The target was an alpha/beta hydrolase from Fibrobacterota, possibly a single domain of a larger protein. The site lay mostly on its loops, with a short stretch of helix, and mixed hydrophobic side chains with polar and charged ones.

The target sequence was: MNYLIVPGLNNSGPKHWQSFWEKSLPNATRVIQRCWDHPEKADWVETLDKCIQQLNADTILVAHSLGVCTTVNYLLKAKSQGGVPPYIKGAFLVSPSDVDNVELIGNFAPMPLEKLPIPACVVASENDPFVSMERSEFFASAWGVKLFNAGALGHINSDSDLGEWEQGRKFLAEFESTEVLK

The starting design, a helical minibinder of 94 residues, was: LKGKSKKELKRIFSKVLYNLFVARIKILRSVKKAHKEGVSPEELKKLAEKNFKKAKEKQLKKLKGSEELSKKFTKIYKTRMEEFKENVKRILSE

Predicted starting complex, target first:
């Protein structure tokens, strides 16, 4: 299994769990956006699409924050344009930033609310200032996917001080075994 | 911050970190705009760091009454300032 890391606004720095996973997961790579601090939805979705087109093995998308919105937009666009590549086996969607209610990222609004065309899951934090648990549950329901409650981990970012984030690796392993590899 | 529950303190701390992040992004966007308009890189670097430090002081005041949270925030800020300096350097190289 390969992994494609999809960071959010301002990228994921060296203390972010995504940076630890990029080093420790087998065959992991990262989407590199042209502009991390002033994102444009069309550019971010296009860059993700190009990264996905370069893949040659079964892959799980590992997205955080605004990267979740980017991934959802990609999946639904691909669904409408001939389908998601069959080697994209799933999406692990951590802390879906609420683009409808966070002004800083409002140019990504609205968040798509259609059922996702591939296996996916949401991981949510109880005290996330970018998205409430209620909003994460609403997104998961609309997307037709399971939600994992991570507890009170803030935005599940570098400030959460998670390192490898062993809890998150357990969520990923459960998602793979029950939804992806079934 | 005396008398607040663990749950409320975690919520307050997350909001403080959120506000610092918002300030960081707004400052970086201002640096990029001013750089395109021809303001000197040296002037922009100094102003950006001053403004980010000012934003940090605003948030730190909200943690008054908790030495533990103030110390934790200050440690996070030191890391955030180093990342901020690298982001500014990258923008000024564009």

Everything said here about structures and binding came from computed predictions, and none of it was measured.

At the start, the binder's first helix made most of the contacts. Its Tyr18, Phe21 and Ile25 lay across a largely hydrophobic patch formed by the target's Leu9, Asn10, Leu104, Pro129 and Phe130. From the binder's third helix, Thr79 and Arg80 reached the target's Lys15 and Asp159. Each round edited the working design, meaning the best one so far, and was judged against it.

In round one, under Ser14Ala, the predicted affinity moved sharply upward. On the binder's first helix, Ser14 had hydrogen bonded to the target's Asn127, whereas alanine rested against the target's Pro129. A hydrogen bond has to repay the cost of pulling its partners away from water, so a methyl group beside a proline ring may have been the better bargain. Ala14 entered the working design.

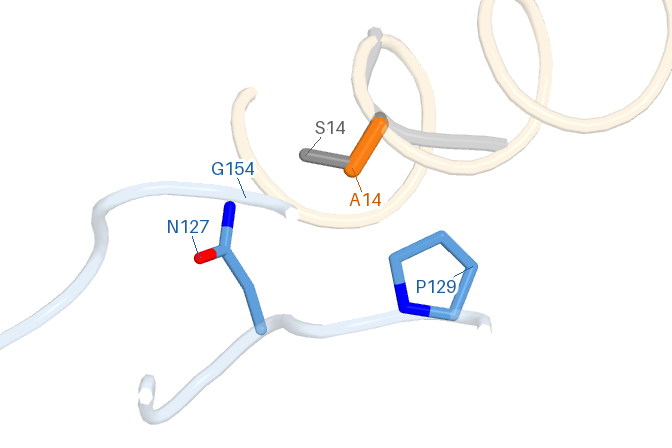
Ser14Ala is shown with the old side chain in gray, the new one in orange, and the target's Asn127, Pro129 and Gly154 in blue. Only one of the repeated predictions is pictured each time, with dashes for its possible hydrogen bonds; the text counts only contacts that most of the models share.

Round two paired Lys10Tyr with Ile25Leu, and the expected effect on affinity was strongly detrimental. The binder's Lys10 had made a backbone hydrogen bond to the target's Asn127, and Ile25 had touched the target's Leu9, Asn10 and Leu104. The variant could not be placed reliably on the target, and neither edit could be blamed alone.

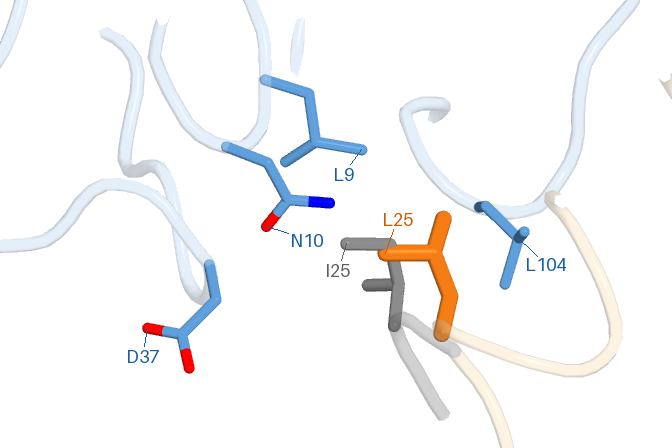
Ile25Leu is shown near the target's Leu9, Asn10, Asp37 and Leu104.

Once Ala14Ser and Ile25Phe were made in round three, the binder was predicted to grip far more loosely than the working design. No dependable bound arrangement emerged. Restoring serine undid the earlier gain, which might have been enough to explain the loss, so whether the hydrophobic patch could accept a ring at binder position 25 stayed open.

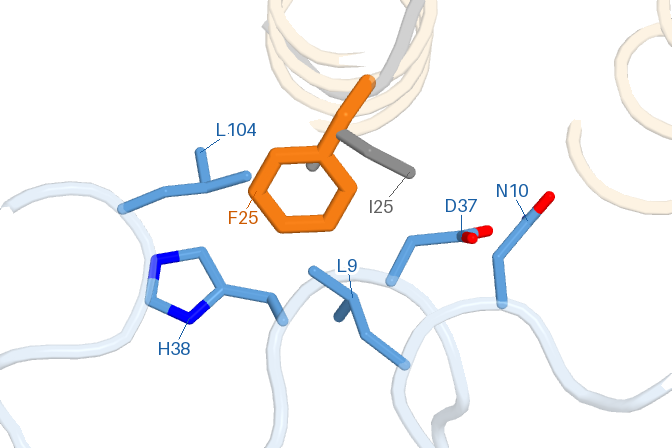
Ile25Phe, laid onto the earlier design's pose, is shown with the target's Leu9, Asn10, His38 and Leu104.

Against the working design, the Arg80Lys variant of round four lost heavily on computed affinity. The binder's Arg80 had formed a salt bridge with the target's Asp159, and with lysine the docking became uncertain. Both residues are positive, so charge alone seemed insufficient. Arginine reaches farther and can engage both oxygens of a carboxylate, which may have mattered here.

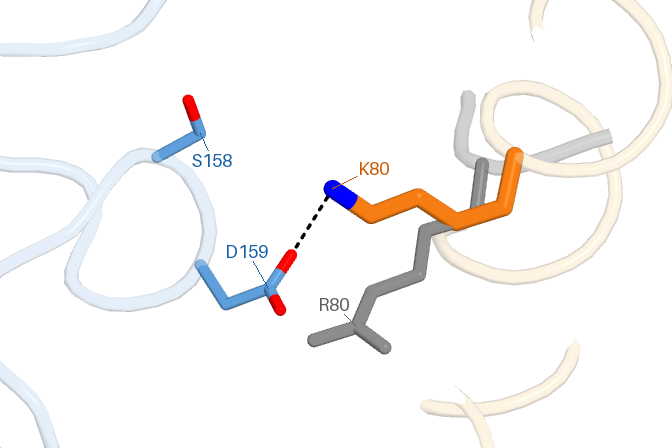
Arg80Lys is shown beside the target's Ser158 and Asp159.

In round five, Tyr18Arg appeared to compromise predicted binding severely. The binder's tyrosine had leaned on the target's Pro129 and Phe130. Arginine kept both contacts and added a hydrogen bond to that proline's backbone, so the contacts alone did not explain the drop. Perhaps holding a charge against two nonpolar rings cost more than the bond returned.

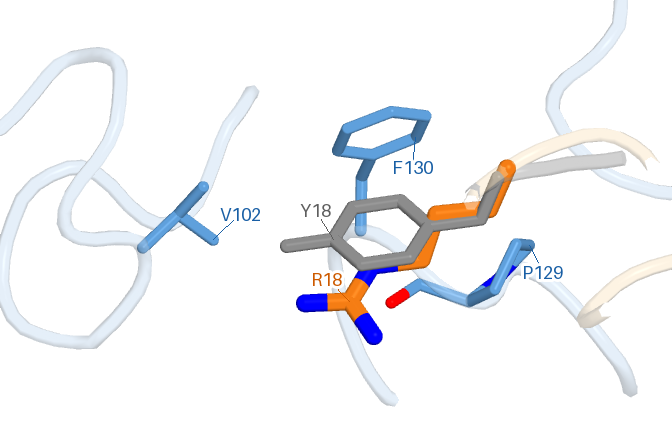
Tyr18Arg is shown with the target's Val102, Pro129 and Phe130.

Relative to the working design, Ala14Trp in round six made the modelled interaction much weaker. Alanine had fitted against the target's Pro129, but the tryptophan variant found no convincing position. The likely reason was room: where a helix runs close to a loop, a bulky indole can hold the two surfaces apart.

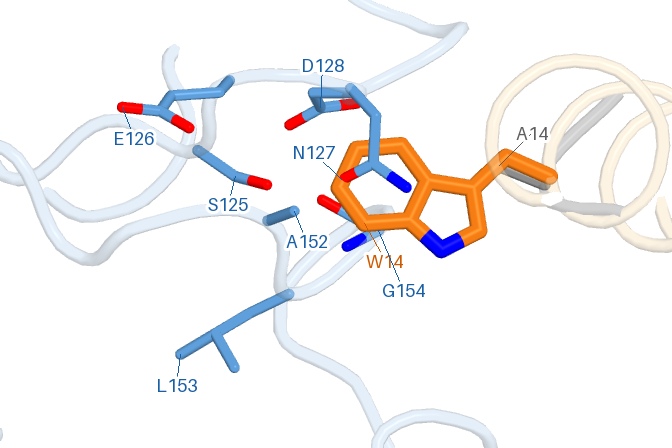
Ala14Trp, laid onto the earlier design's pose, is shown among the target's Ser125 to Asp128 and Ala152 to Gly154.

Under Ala14Ile and Leu28Asn, in round seven, predicted affinity fell steeply. The binder's Ala14 and Leu28 had touched the target's Pro129 and Asp37, respectively, and the new complex was too uncertain to read. Isoleucine added branched bulk, while asparagine suits a helix less well than leucine, so either could have contributed.

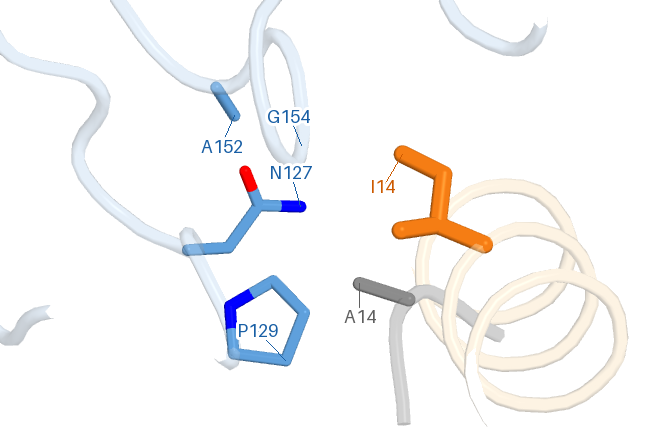
Ala14Ile is shown near the target's Asn127, Pro129, Ala152 and Gly154.

Round eight combined Lys10Gln with Ala14Leu, and the computed effect on affinity was very unfavorable. Gln10 lost the backbone hydrogen bond and only grazed the target's Asn127 and Ala152. Leu14 met the target's Asn127 and Gly154 instead of Pro129, and the binder's Thr79 stopped packing against the target's Lys15. This fitted the idea of limited room at binder position 14, without isolating it.

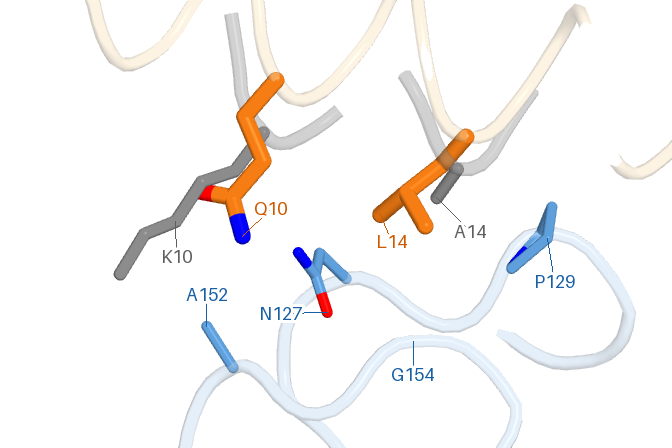
Ala14Leu and Lys10Gln are shown with the target's Asn127, Pro129, Ala152 and Gly154.

With Arg11Pro and Phe21Leu in place for round nine, the binder was expected to hold the target much less tightly. Arg11 had merely brushed the target's Asn127, but Phe21 had sat among the target's Leu9, Asn10, Leu104 and Phe130. The variant had no trustworthy placement. Proline could have disrupted the first helix, and leucine could have left the patch underfilled.

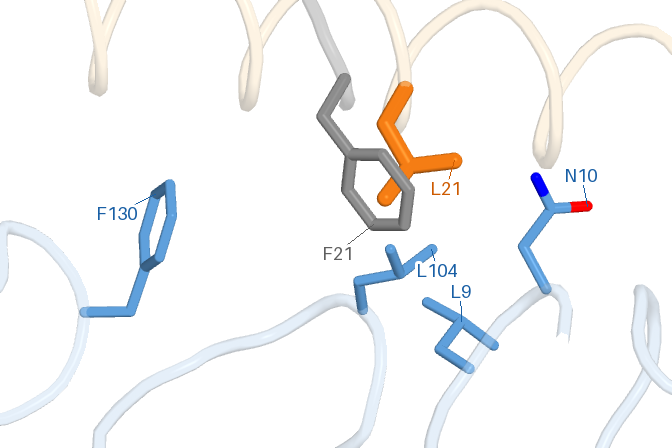
Phe21Leu is shown among the target's Leu9, Asn10, Leu104 and Phe130.

In round ten, the variant carrying Thr79Asp and Arg80Lys lost to the working design on predicted affinity by a wide margin. The old pair had supplied a hydrogen bond to the target's Lys15 and a salt bridge to its Asp159; the new contacts could not be established. Since Arg80Lys had been very costly alone, this said little about the aspartate.

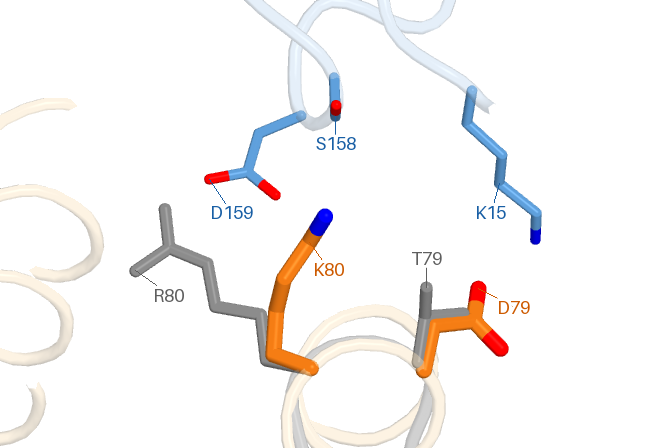
Arg80Lys and Thr79Asp, laid onto the earlier design's pose, are shown with the target's Lys15, Ser158 and Asp159.

In round eleven, Arg29Trp and Lys32Arg appeared to boost modelled binding greatly. Farther along the first helix, Trp29 preserved arginine's hydrogen bond to the backbone of the target's Asp37 and its contact with the target's His38, while also reaching the target's Leu104. Lys32 had scarcely met the target's Cys35, whereas Arg32 formed a salt bridge with the target's Asp37.

Elsewhere, the binder's Arg24 lost its hydrogen bond to the target's Asn10, and Thr79 eased away from the target's Lys15. Broader nonpolar contact and a new charge pair plausibly outweighed those losses, though their shares were unknown. Both edits were carried forward.

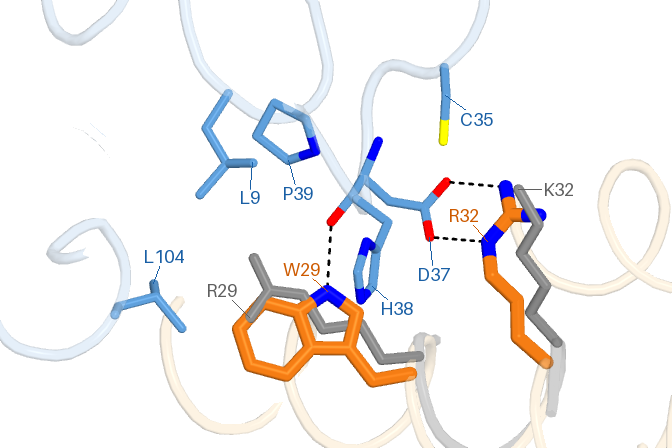
Arg29Trp and Lys32Arg are shown with the target's Cys35, Asp37, His38 and Leu104.

Relative to this working design, Phe21Tyr and Leu28Val made the predicted interaction far weaker in round twelve. Tyr21 kept the ring's contacts and added hydrogen bonds to the target's Asn10 and Leu9 backbone, while Val28 packed against the target's Asp37, which leucine had by then only skimmed. However, the binder's Tyr18 lost the target's Val102, and Ile25 lost the target's Asn10. Accommodating the hydroxyl may have shifted the helix, or valine may have destabilized it.

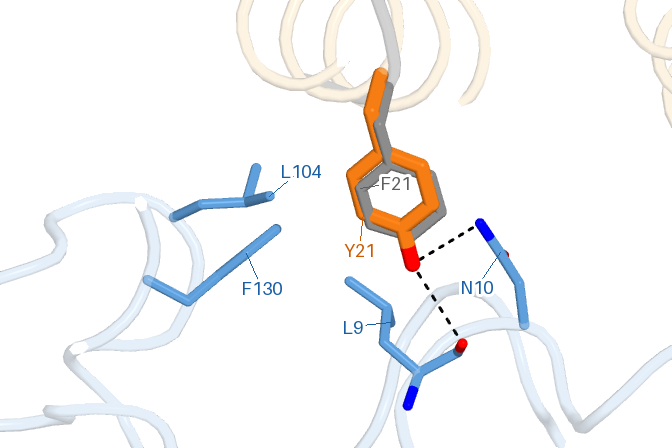
Phe21Tyr is shown among the target's Leu9, Asn10, Leu104 and Phe130.

Under Lys10Glu and Arg80Lys, in round thirteen, the computed affinity moved downward. Glu10 retained the backbone hydrogen bond to the target's Asn127, and this time Lys80 did form a salt bridge with the target's Asp159. The contacts offered no clear explanation, although the result agreed with lysine being a poorer partner for that aspartate.

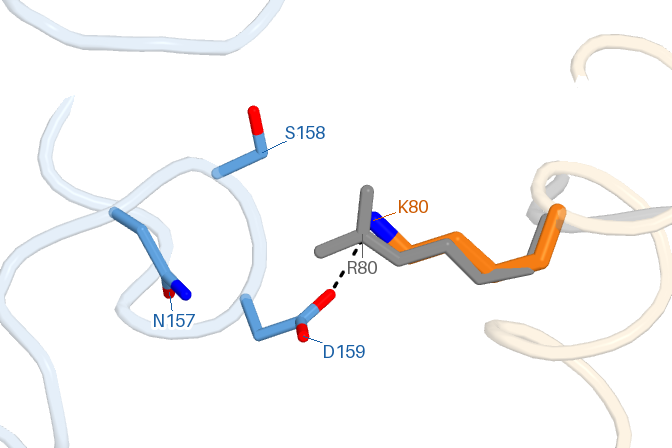
Arg80Lys is shown beside the target's Asn157, Ser158 and Asp159.

Round fourteen brought Tyr18Gly together with Thr79Asp, and the predicted effect on affinity was beneficial. Glycine gave up nearly all of tyrosine's packing on the target's Val102, Pro129 and Phe130, while Asp79 turned a faint contact with the target's Lys15 into a salt bridge. The binder's Val22 gained the target's Phe130, and Lys26 gained the target's Leu104, though the binder's Ala14 and Phe21 left the target's Pro129 and Leu104, respectively.

The charge pair may have helped, or removing the ring may have let the helix settle differently. Neither edit was tested alone, and both joined the working design.

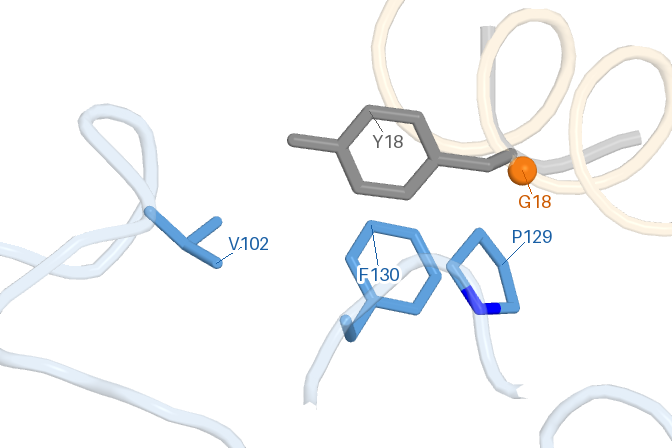
Tyr18Gly is shown with the target's Val102, Pro129 and Phe130.

Once Arg11Thr and Phe21Val were made in round fifteen, the modelled grip was looser than the working design's. Thr11 made fuller contact with the target's Asn127 than arginine had. Val21 still touched the target's Phe130 but no longer its Leu9 or Asn10, suggesting that valine was too short to span the patch.

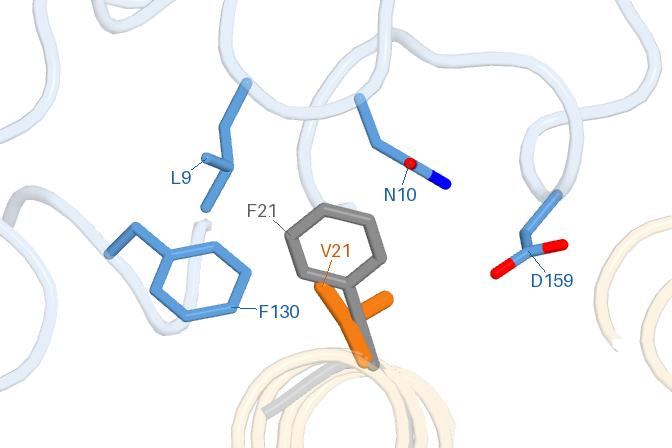
Phe21Val is shown near the target's Leu9, Asn10, Phe130 and Asp159.

Against the working design, round sixteen's Leu17Tyr and Arg90Lys variant lost badly on expected affinity. The binder's Leu17 had rested on the target's Asp159, and tyrosine added hydrogen bonds to that residue and the target's Asn157. Meanwhile, the binder's Phe21 and Ile25 lost the target's Asn10, and Val22 lost the target's Phe130. Binder position 90, on the third helix, had no steady contact in either form, so suspicion fell on the larger ring displacing the first helix.

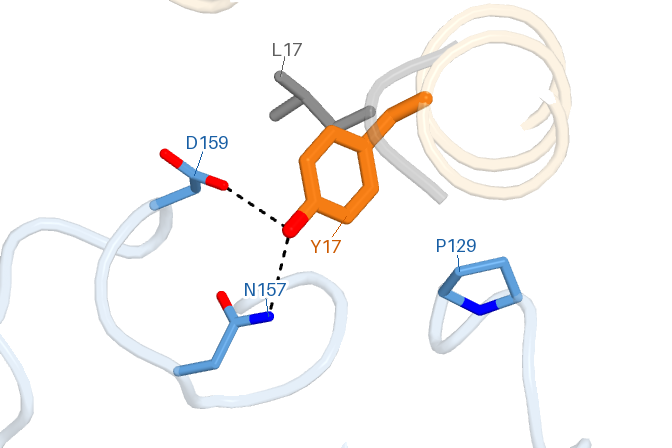
Leu17Tyr is shown with the target's Pro129, Asn157 and Asp159.

In round seventeen, Gly18Leu and Ile25Met appeared to weaken predicted binding greatly. Leu18 restored packing on the target's Pro129 and Phe130, the binder's Ala14 regained that proline, and Met25 kept isoleucine's partners. Yet the binder's Val22 lost the target's Leu104 and Phe130, and the binder's Lys26 lost that leucine too. Filling position 18 may have reversed the helix's earlier settling, though methionine's flexibility could also have carried a cost.

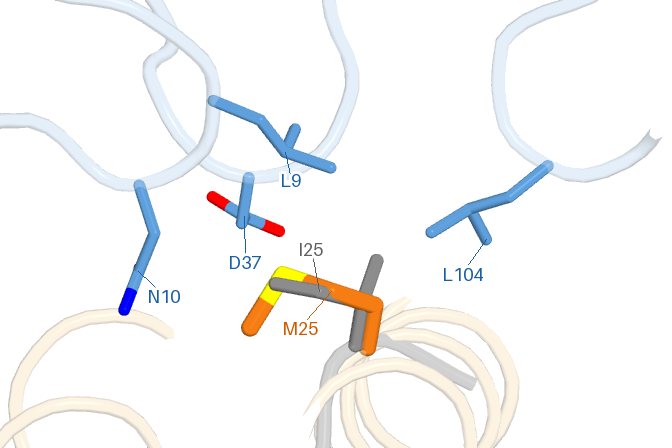
Ile25Met is shown near the target's Leu9, Asn10, Asp37 and Leu104.

The best design overall was therefore the one from round fourteen, carrying Ser14Ala, Tyr18Gly, Arg29Trp, Lys32Arg and Thr79Asp. Its interface was modelled with confidence, and its predicted binding ranked far above that of the start.

Its sequence was: LKGKSKKELKRIFAKVLGNLFVARIKILWSVRKAHKEGVSPEELKKLAEKNFKKAKEKQLKKLKGSEELSKKFTKIYKDRMEEFKENVKRILSE

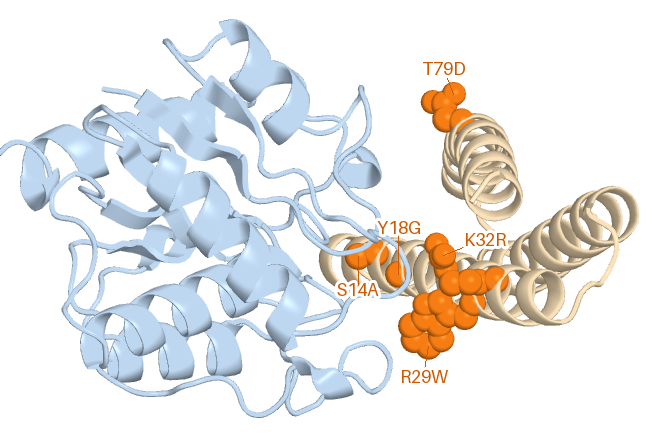
The whole final complex is shown with the target in pale blue, the binder in pale orange, and the side chains that differ from the start as orange spheres.

So what did this target want from a binder? The predictions favored a hydrophobic face on the first helix, with Phe21, Val22 and Ile25 covering the patch around the target's Leu9, Leu104 and Phe130, supported by the binder's Leu17, Lys26 and Leu28. They favored a small alanine at binder position 14, glycine at 18 when accompanied by Asp79, and the aromatic Trp29 together with the positive Arg32 around the target's Asp37 and His38. On the third helix, the preferred design matched charges, setting Asp79 against the target's Lys15 and Arg80 against its Asp159. Hydrogen bonds from the binder's Lys10 and Asn87 to the target's Asn127 and Asn10 completed the interface.

The predictions argued against bulk at binder position 14, arginine at 18 and lysine at 80, each seen in a single edit. Replacing the binder's Leu17, Phe21 or Ile25 also fared poorly, though only ever in paired edits. Extra hydrogen bonds were no guarantee of better predicted binding, particularly when neighboring residues lost their packing in the exchange.